Side-chain swaps in a nanobody against an alphaproteobacterial plasmid stabilization system protein

Target: MRRAKVVYRPEALGDLRQIYLDIADMSKSNVTANRFVKRIMARCRKIGDAPNGGRPRDDLSPGLRIVPFEHSAVIAYHVTEAVEIVNIFYGGRNYEALFRVGDDQ

Starting nanobody: QVQLVESGGGLVQAGGSLRLSCAASGRISDILVMGWYRQAPGKQRELVAAITGDGGTAYGDFVKGRFTISRGNAKNTVYLQMNSLSVEDTAVYYCAALVLLPPTEDTDDYELYEYWGQGTQVTVSS

Here is the predicted structure of the unmutated complex.
Amino acid sequence: MRRAKVVYRPEALGDLRQIYLDIADMSKSNVTANRFVKRIMARCRKIGDAPNGGRPRDDLSPGLRIVPFEHSAVIAYHVTEAVEIVNIFYGGRNYEALFRVGDDQ
Amino acid sequence: QVQLVESGGGLVQAGGSLRLSCAASGRISDILVMGWYRQAPGKQRELVAAITGDGGTAYGDFVKGRFTISRGNAKNTVYLQMNSLSVEDTAVYYCAALVLLPPTEDTDDYELYEYWGQGTQVTVSS
């Protein structure tokens, strides 16, 4: 049985880079930052095992789903032929506002 | 296979400057983070500087504005400009990168790997 492939949008890669920088700066440890980013990506890969398992958020964007990660982040994704990671929000941000800034419809 | 190639270390007088360089090569989808770490005798390895593909940076507290990480014209090359060096900066400096590898026929997913260079000695004499 083949699980769905997981791909990352440029925005999600940018989110991972910023998360790395924030943790490396706070902890002064590349090991801590690397481990956290790797755990997030492992969670993203696991979405491929059950792509419809995340909470639907069509209210924010059509087809959007989210899963929480370790009480500190939210992984936002779409399901097409693959699991497409749209964004990864870290630090308890009100990420919903980001979906409303450029388009309230 | 990804390889990191470093250069630029050496012996320098206190107050002097050095510039380290590192280039990554191989089959790479993206380099999330690339940077420099150092290890002095009897100490743990510590972050010196890191830079992302989109230009974000982080520095160890001990840097205090003296070092600058930057990207080369190719996104797979980084430089560390080290100014106002002191004897406490004596260490082996390692280039490291967190690299996203593209899927293969044998791997269905992107893989995230950490790669390290061989290290380059920086020695600051008083």

The site is a largely helical face where target L13, L16, Y20, L21 and M41 offer nonpolar surface among the basic R17, K28, K38 and R45. The nanobody meets it with all three CDRs and part of its framework. Numbering is sequential along each chain and follows no antibody scheme. All structures and outcomes are computational predictions rather than measurements. Each mutant is made from and compared with the incumbent, the best design so far.

D108Y, in CDR3, lowers computed binding. The aspartate forms a salt bridge with target R2, which a neutral tyrosine cannot keep. The mutant has no reliable pose, so lost charge and added bulk are both possible causes.

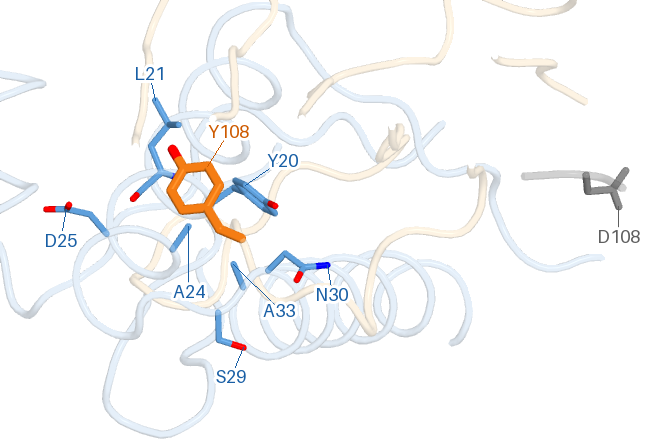
D108Y overlaid on the incumbent's pose, with the old side chain gray, the new one orange, and target residues including Y20, L21 and D25 blue. Here and below, any dashes link polar atoms that lie close in one sampled model; the text follows the consensus of the predictions, so the two can differ.

With L98N, also in CDR3, computed binding goes down. Leucine lies against the ring of target Y20. The mutant cannot be placed with confidence, but a polar amide is probably a poorer partner for that ring.

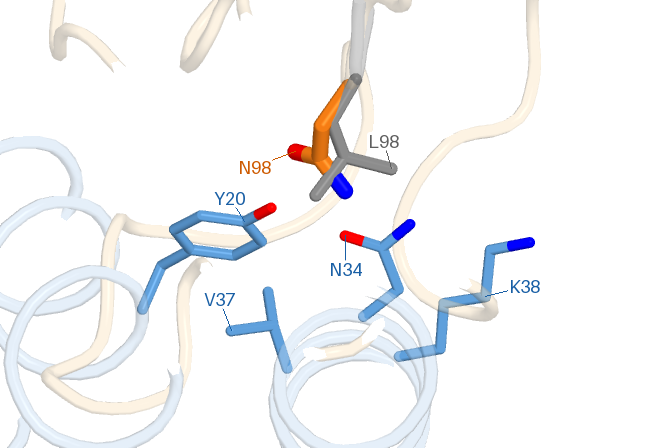
L98N overlaid on the incumbent's pose, with target Y20, N34, V37 and K38.

The CDR2 swap T52Y reduces computed binding. Threonine fits against target R17 and L21, where a much larger ring may lack room, although the mutant's placement is too uncertain to show this.

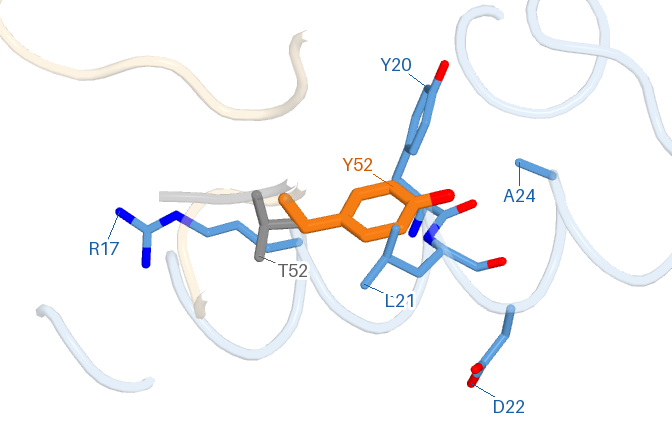
T52Y superimposed on the incumbent, with target R17, Y20 and L21.

Computed binding falls with D109G in CDR3. The aspartate pairs with target R3 and rests against R45. No dependable pose emerges, but glycine has no side chain for either contact and may also loosen the loop.

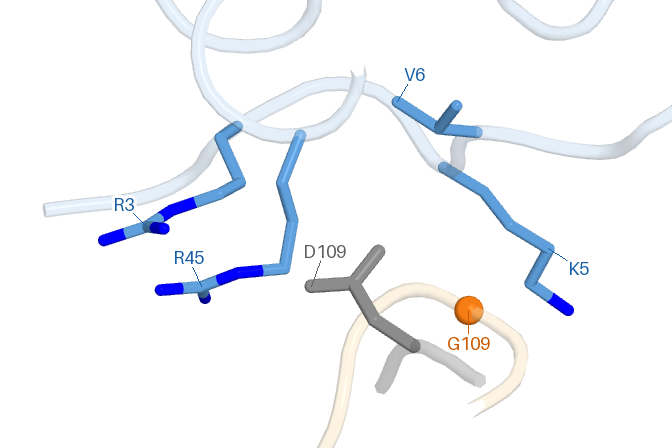
D109G with target R3, K5, V6 and R45.

L98D sends computed binding down and leaves the pose uncertain. A carboxylate replaces the hydrocarbon beside target Y20, and shielding that charge from water would probably be costly.

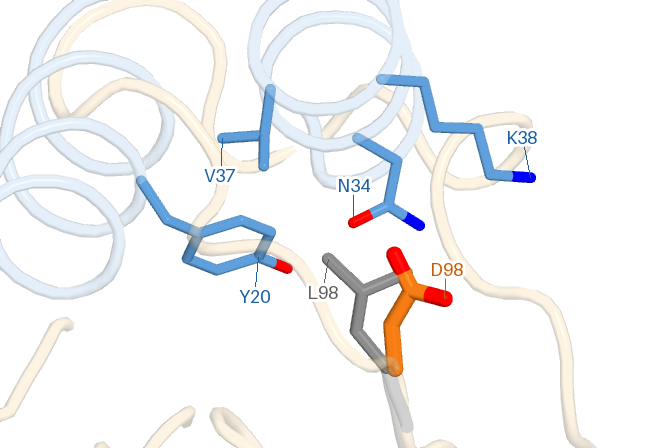
L98D overlaid on the incumbent's pose, with target Y20, N34, V37 and K38.

In CDR1, L32Y leaves computed binding about level. Leucine contacts target L16 and R17, whereas tyrosine lies against L13 and R17 and hydrogen-bonds to the L13 backbone. Binder D30 meanwhile loses its salt bridge to target R17, perhaps offsetting the gain. Leucine stays.

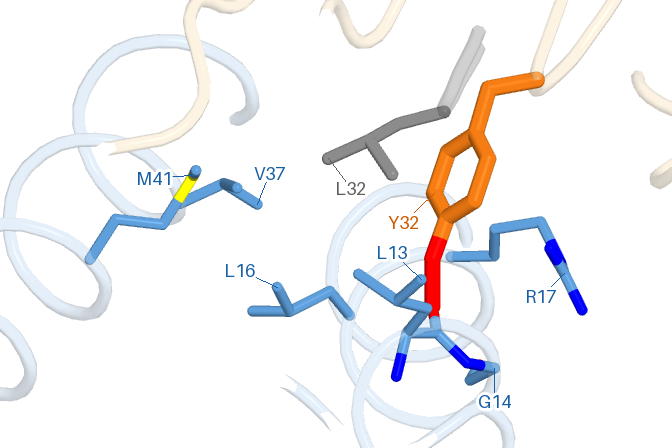
L32Y with target L13, L16 and R17.

Y59I, in CDR2, decreases computed binding. The tyrosine only grazes target D25 and K28, and the mutant has no trustworthy pose, so the contacts do not explain the loss.

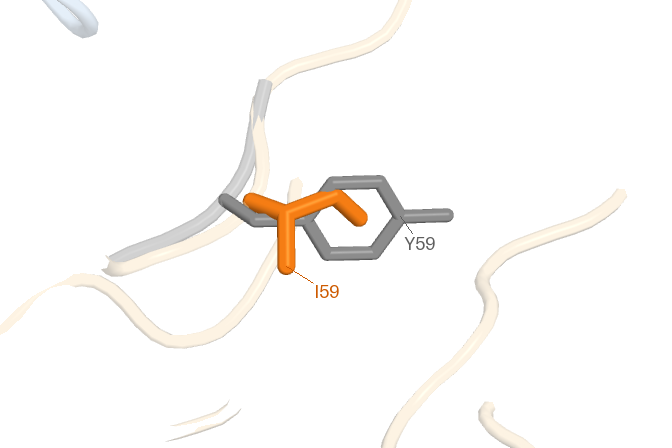
Y59I overlaid on the incumbent's pose, with no target residue close enough to draw.

A58V, in CDR2, raises computed binding. Alanine scarcely reaches target L21, while valine sits against A24 and D25. Its extra methyl groups plausibly fill space beside the helix. This mutant becomes the incumbent.

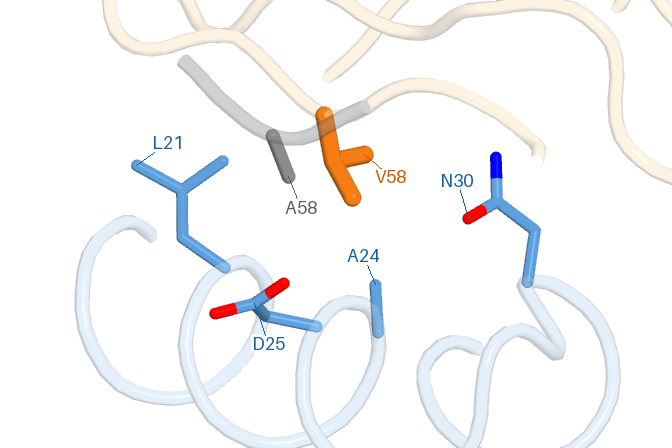
A58V with target L21, A24, D25 and N30.

With D109Y, computed binding drops. In the incumbent, the aspartate forms a salt bridge with target R3, hydrogen-bonds to the V6 backbone and leans on R45. Tyrosine keeps only the R45 contact, suggesting that its ring does not repay the lost polar interactions.

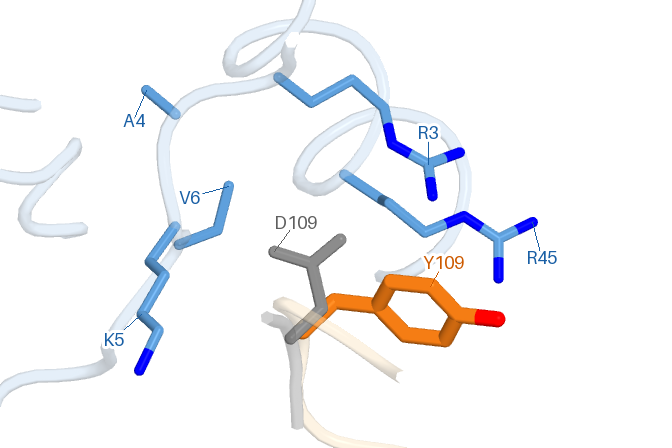
D109Y with target R3, V6 and R45.

T52D lowers computed binding sharply. Threonine still contacts target R17 and L21, and the mutant cannot be reliably positioned. An acid might seem suited to the arginine, but it lacks threonine's methyl group and probably sits poorly beside the leucine.

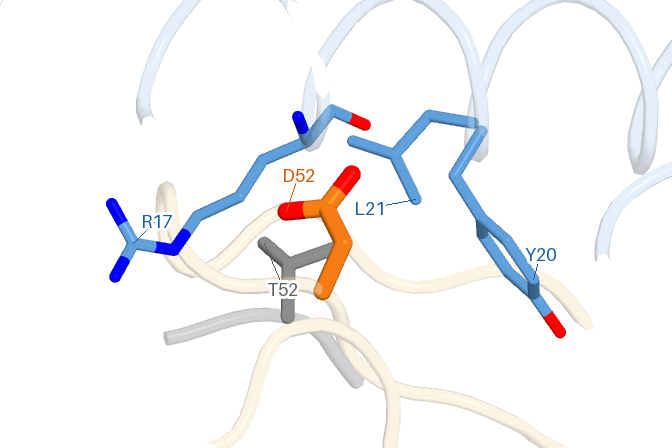
T52D superimposed on the incumbent, with target R17, Y20 and L21.

Computed binding is essentially unchanged by L100I in CDR3. Both isomers rest against target M41, a contact apparently indifferent to where the side chain branches. The incumbent keeps leucine.

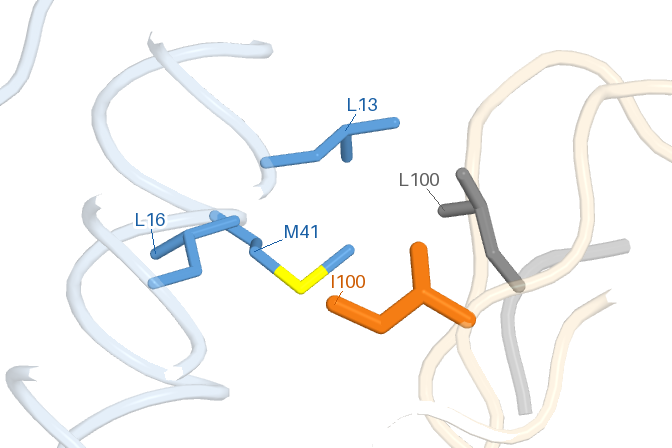
L100I with target L13, L16 and M41.

Computed binding goes up with Y110D in CDR3. Tyrosine lies against target V7, while aspartate has no persistent partner, so direct contacts do not account for the gain. Added negative charge may suit the basic target surface nearby. The swap joins A58V in the incumbent.

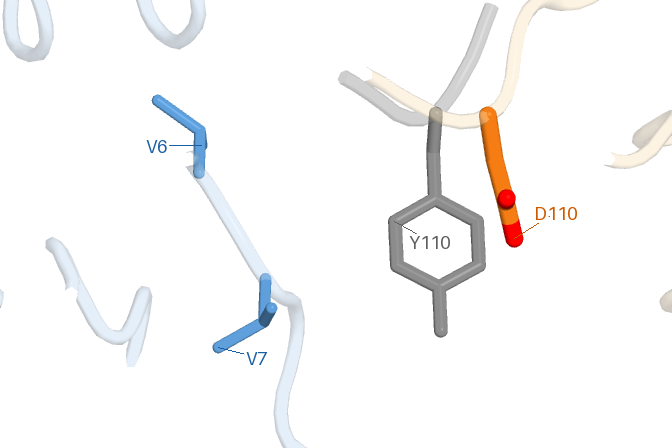
Y110D with target V6 and V7.

L98T brings computed binding down steeply, with no reliable pose. Leucine now contacts both target Y20 and N34. Threonine is shorter and more polar, and together with the asparagine and aspartate mutants it suggests a need for substantial nonpolar surface here.

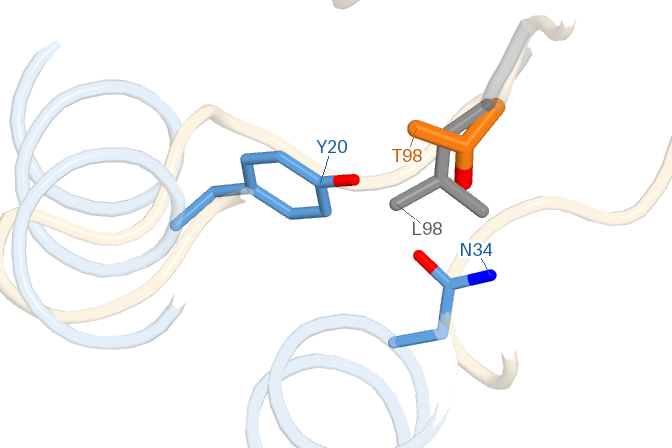
L98T overlaid on the incumbent's pose, with target Y20 and N34.

D108P makes little difference to computed binding. In this incumbent the aspartate merely brushes target R3 and K5, and proline brushes K5. Binder L100 gains contact with target L13, and binder D110 with target Y8, without evident benefit. Unlike D108Y, this swap removes no salt bridge, which may explain the tolerance. It is not carried forward.

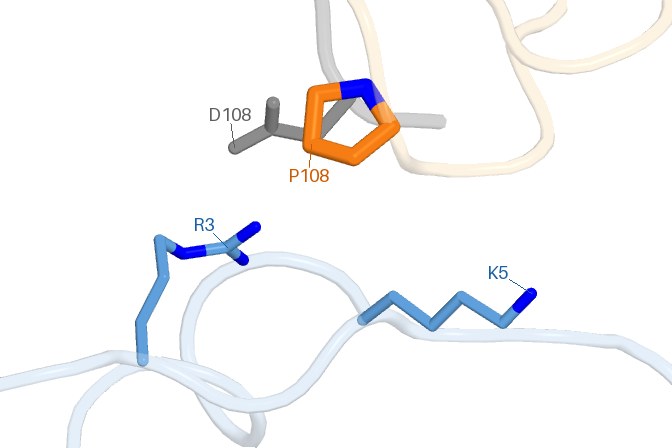
D108P with target R3 and K5.

With D30F in CDR1, computed binding rises sharply. Aspartate's salt bridge with target R17 gives way to a ring lying against L13 and R17. Binder I31 gains a backbone hydrogen bond to target R17, binder D54 settles against that arginine, and binder L32 reaches target Y20. Elsewhere, binder D109 loses its bonds to target R3 and the V6 backbone. Better packing around the arginine probably outweighs these losses, and the mutant becomes the incumbent.

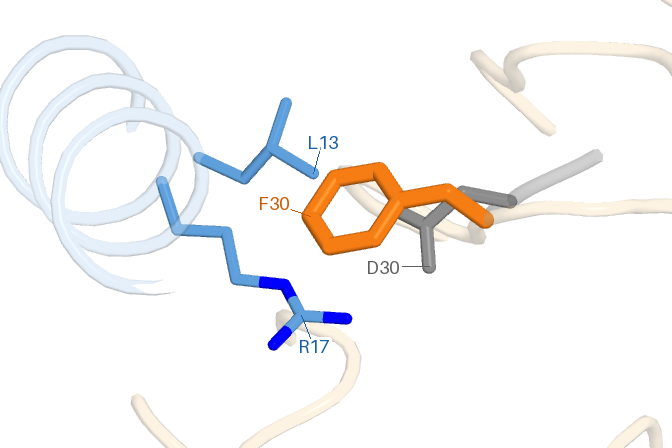
D30F with target L13 and R17.

Computed binding holds roughly steady with D109M. The aspartate now pairs with target K5, whereas methionine only skims Y8. The position may matter less once its links to target R3 and V6 are gone, though the earlier mutants also introduced different side chains. Aspartate is retained.

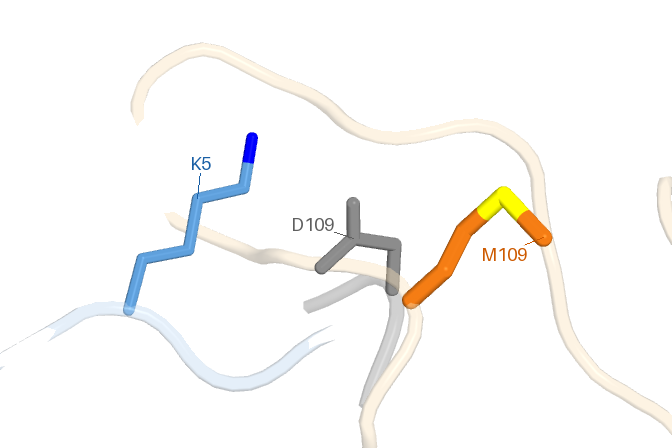
D109M with target K5.

E111D, in CDR3, takes computed binding down. Glutamate makes only glancing contact with target M41 and R45, while aspartate forms a salt bridge with R45, and binder D109 regains its links to target R3 and V6. However, binder D110 loses its packing and backbone hydrogen bond with target R45, and binder D54 loses contact with target R17. The rearrangement seems to cost more than it returns, and glutamate stays.

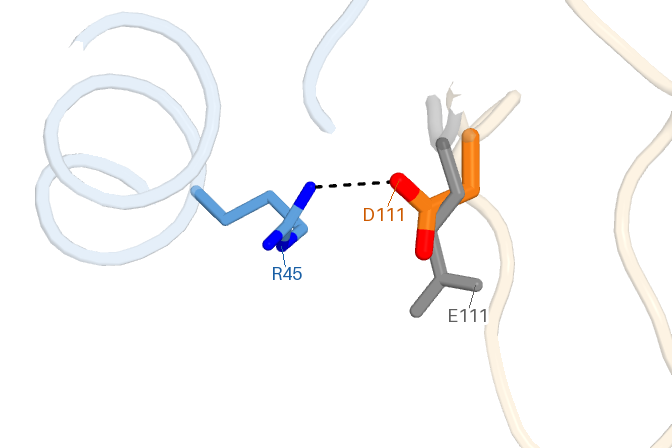
E111D with target R45.

The best design of the series carries D30F, A58V and Y110D. Its computed binding is far above that of the start, and its interface is predicted with confidence.

Final nanobody: QVQLVESGGGLVQAGGSLRLSCAASGRISFILVMGWYRQAPGKQRELVAAITGDGGTVYGDFVKGRFTISRGNAKNTVYLQMNSLSVEDTAVYYCAALVLLPPTEDTDDDELYEYWGQGTQVTVSS

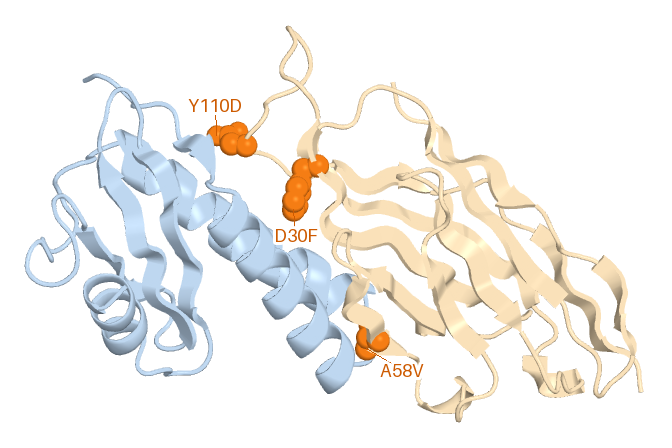
The whole final complex, with the target pale blue, the binder pale orange and side chains that differ from the start as orange spheres.

The predictions favor a binder that covers the target's helical face with well-fitted nonpolar side chains. That means phenylalanine at binder position 30 against target L13 and R17, valine at 58 against L21, A24 and D25, and leucine at 98 against Y20 and N34, with a compact threonine at 52 beside R17 and L21. Binder L32, V33 and Y37 also surround target Y20, and binder L112 covers target V37, K38 and M41.

Polar contacts complete the modelled interface. Binder Y59 and D61 engage target K28, binder E114 hydrogen-bonds to target N34, and binder D109 and D110 meet target K5 and R45, respectively. Binder positions 33, 37, 61, 112 and 114 are never varied, so their roles rest on the structure alone.

The predictions disfavor small polar or acidic residues at binder position 98, tyrosine or aspartate at 52, isoleucine at 59 and aspartate at 111. In the backgrounds tested, they also disfavor tyrosine at 108 and glycine or tyrosine at 109. Although the site is rich in basic residues, a salt bridge alone does not ensure higher computed binding, and at target R17 the predictions prefer an aromatic ring at binder position 30 to an acid.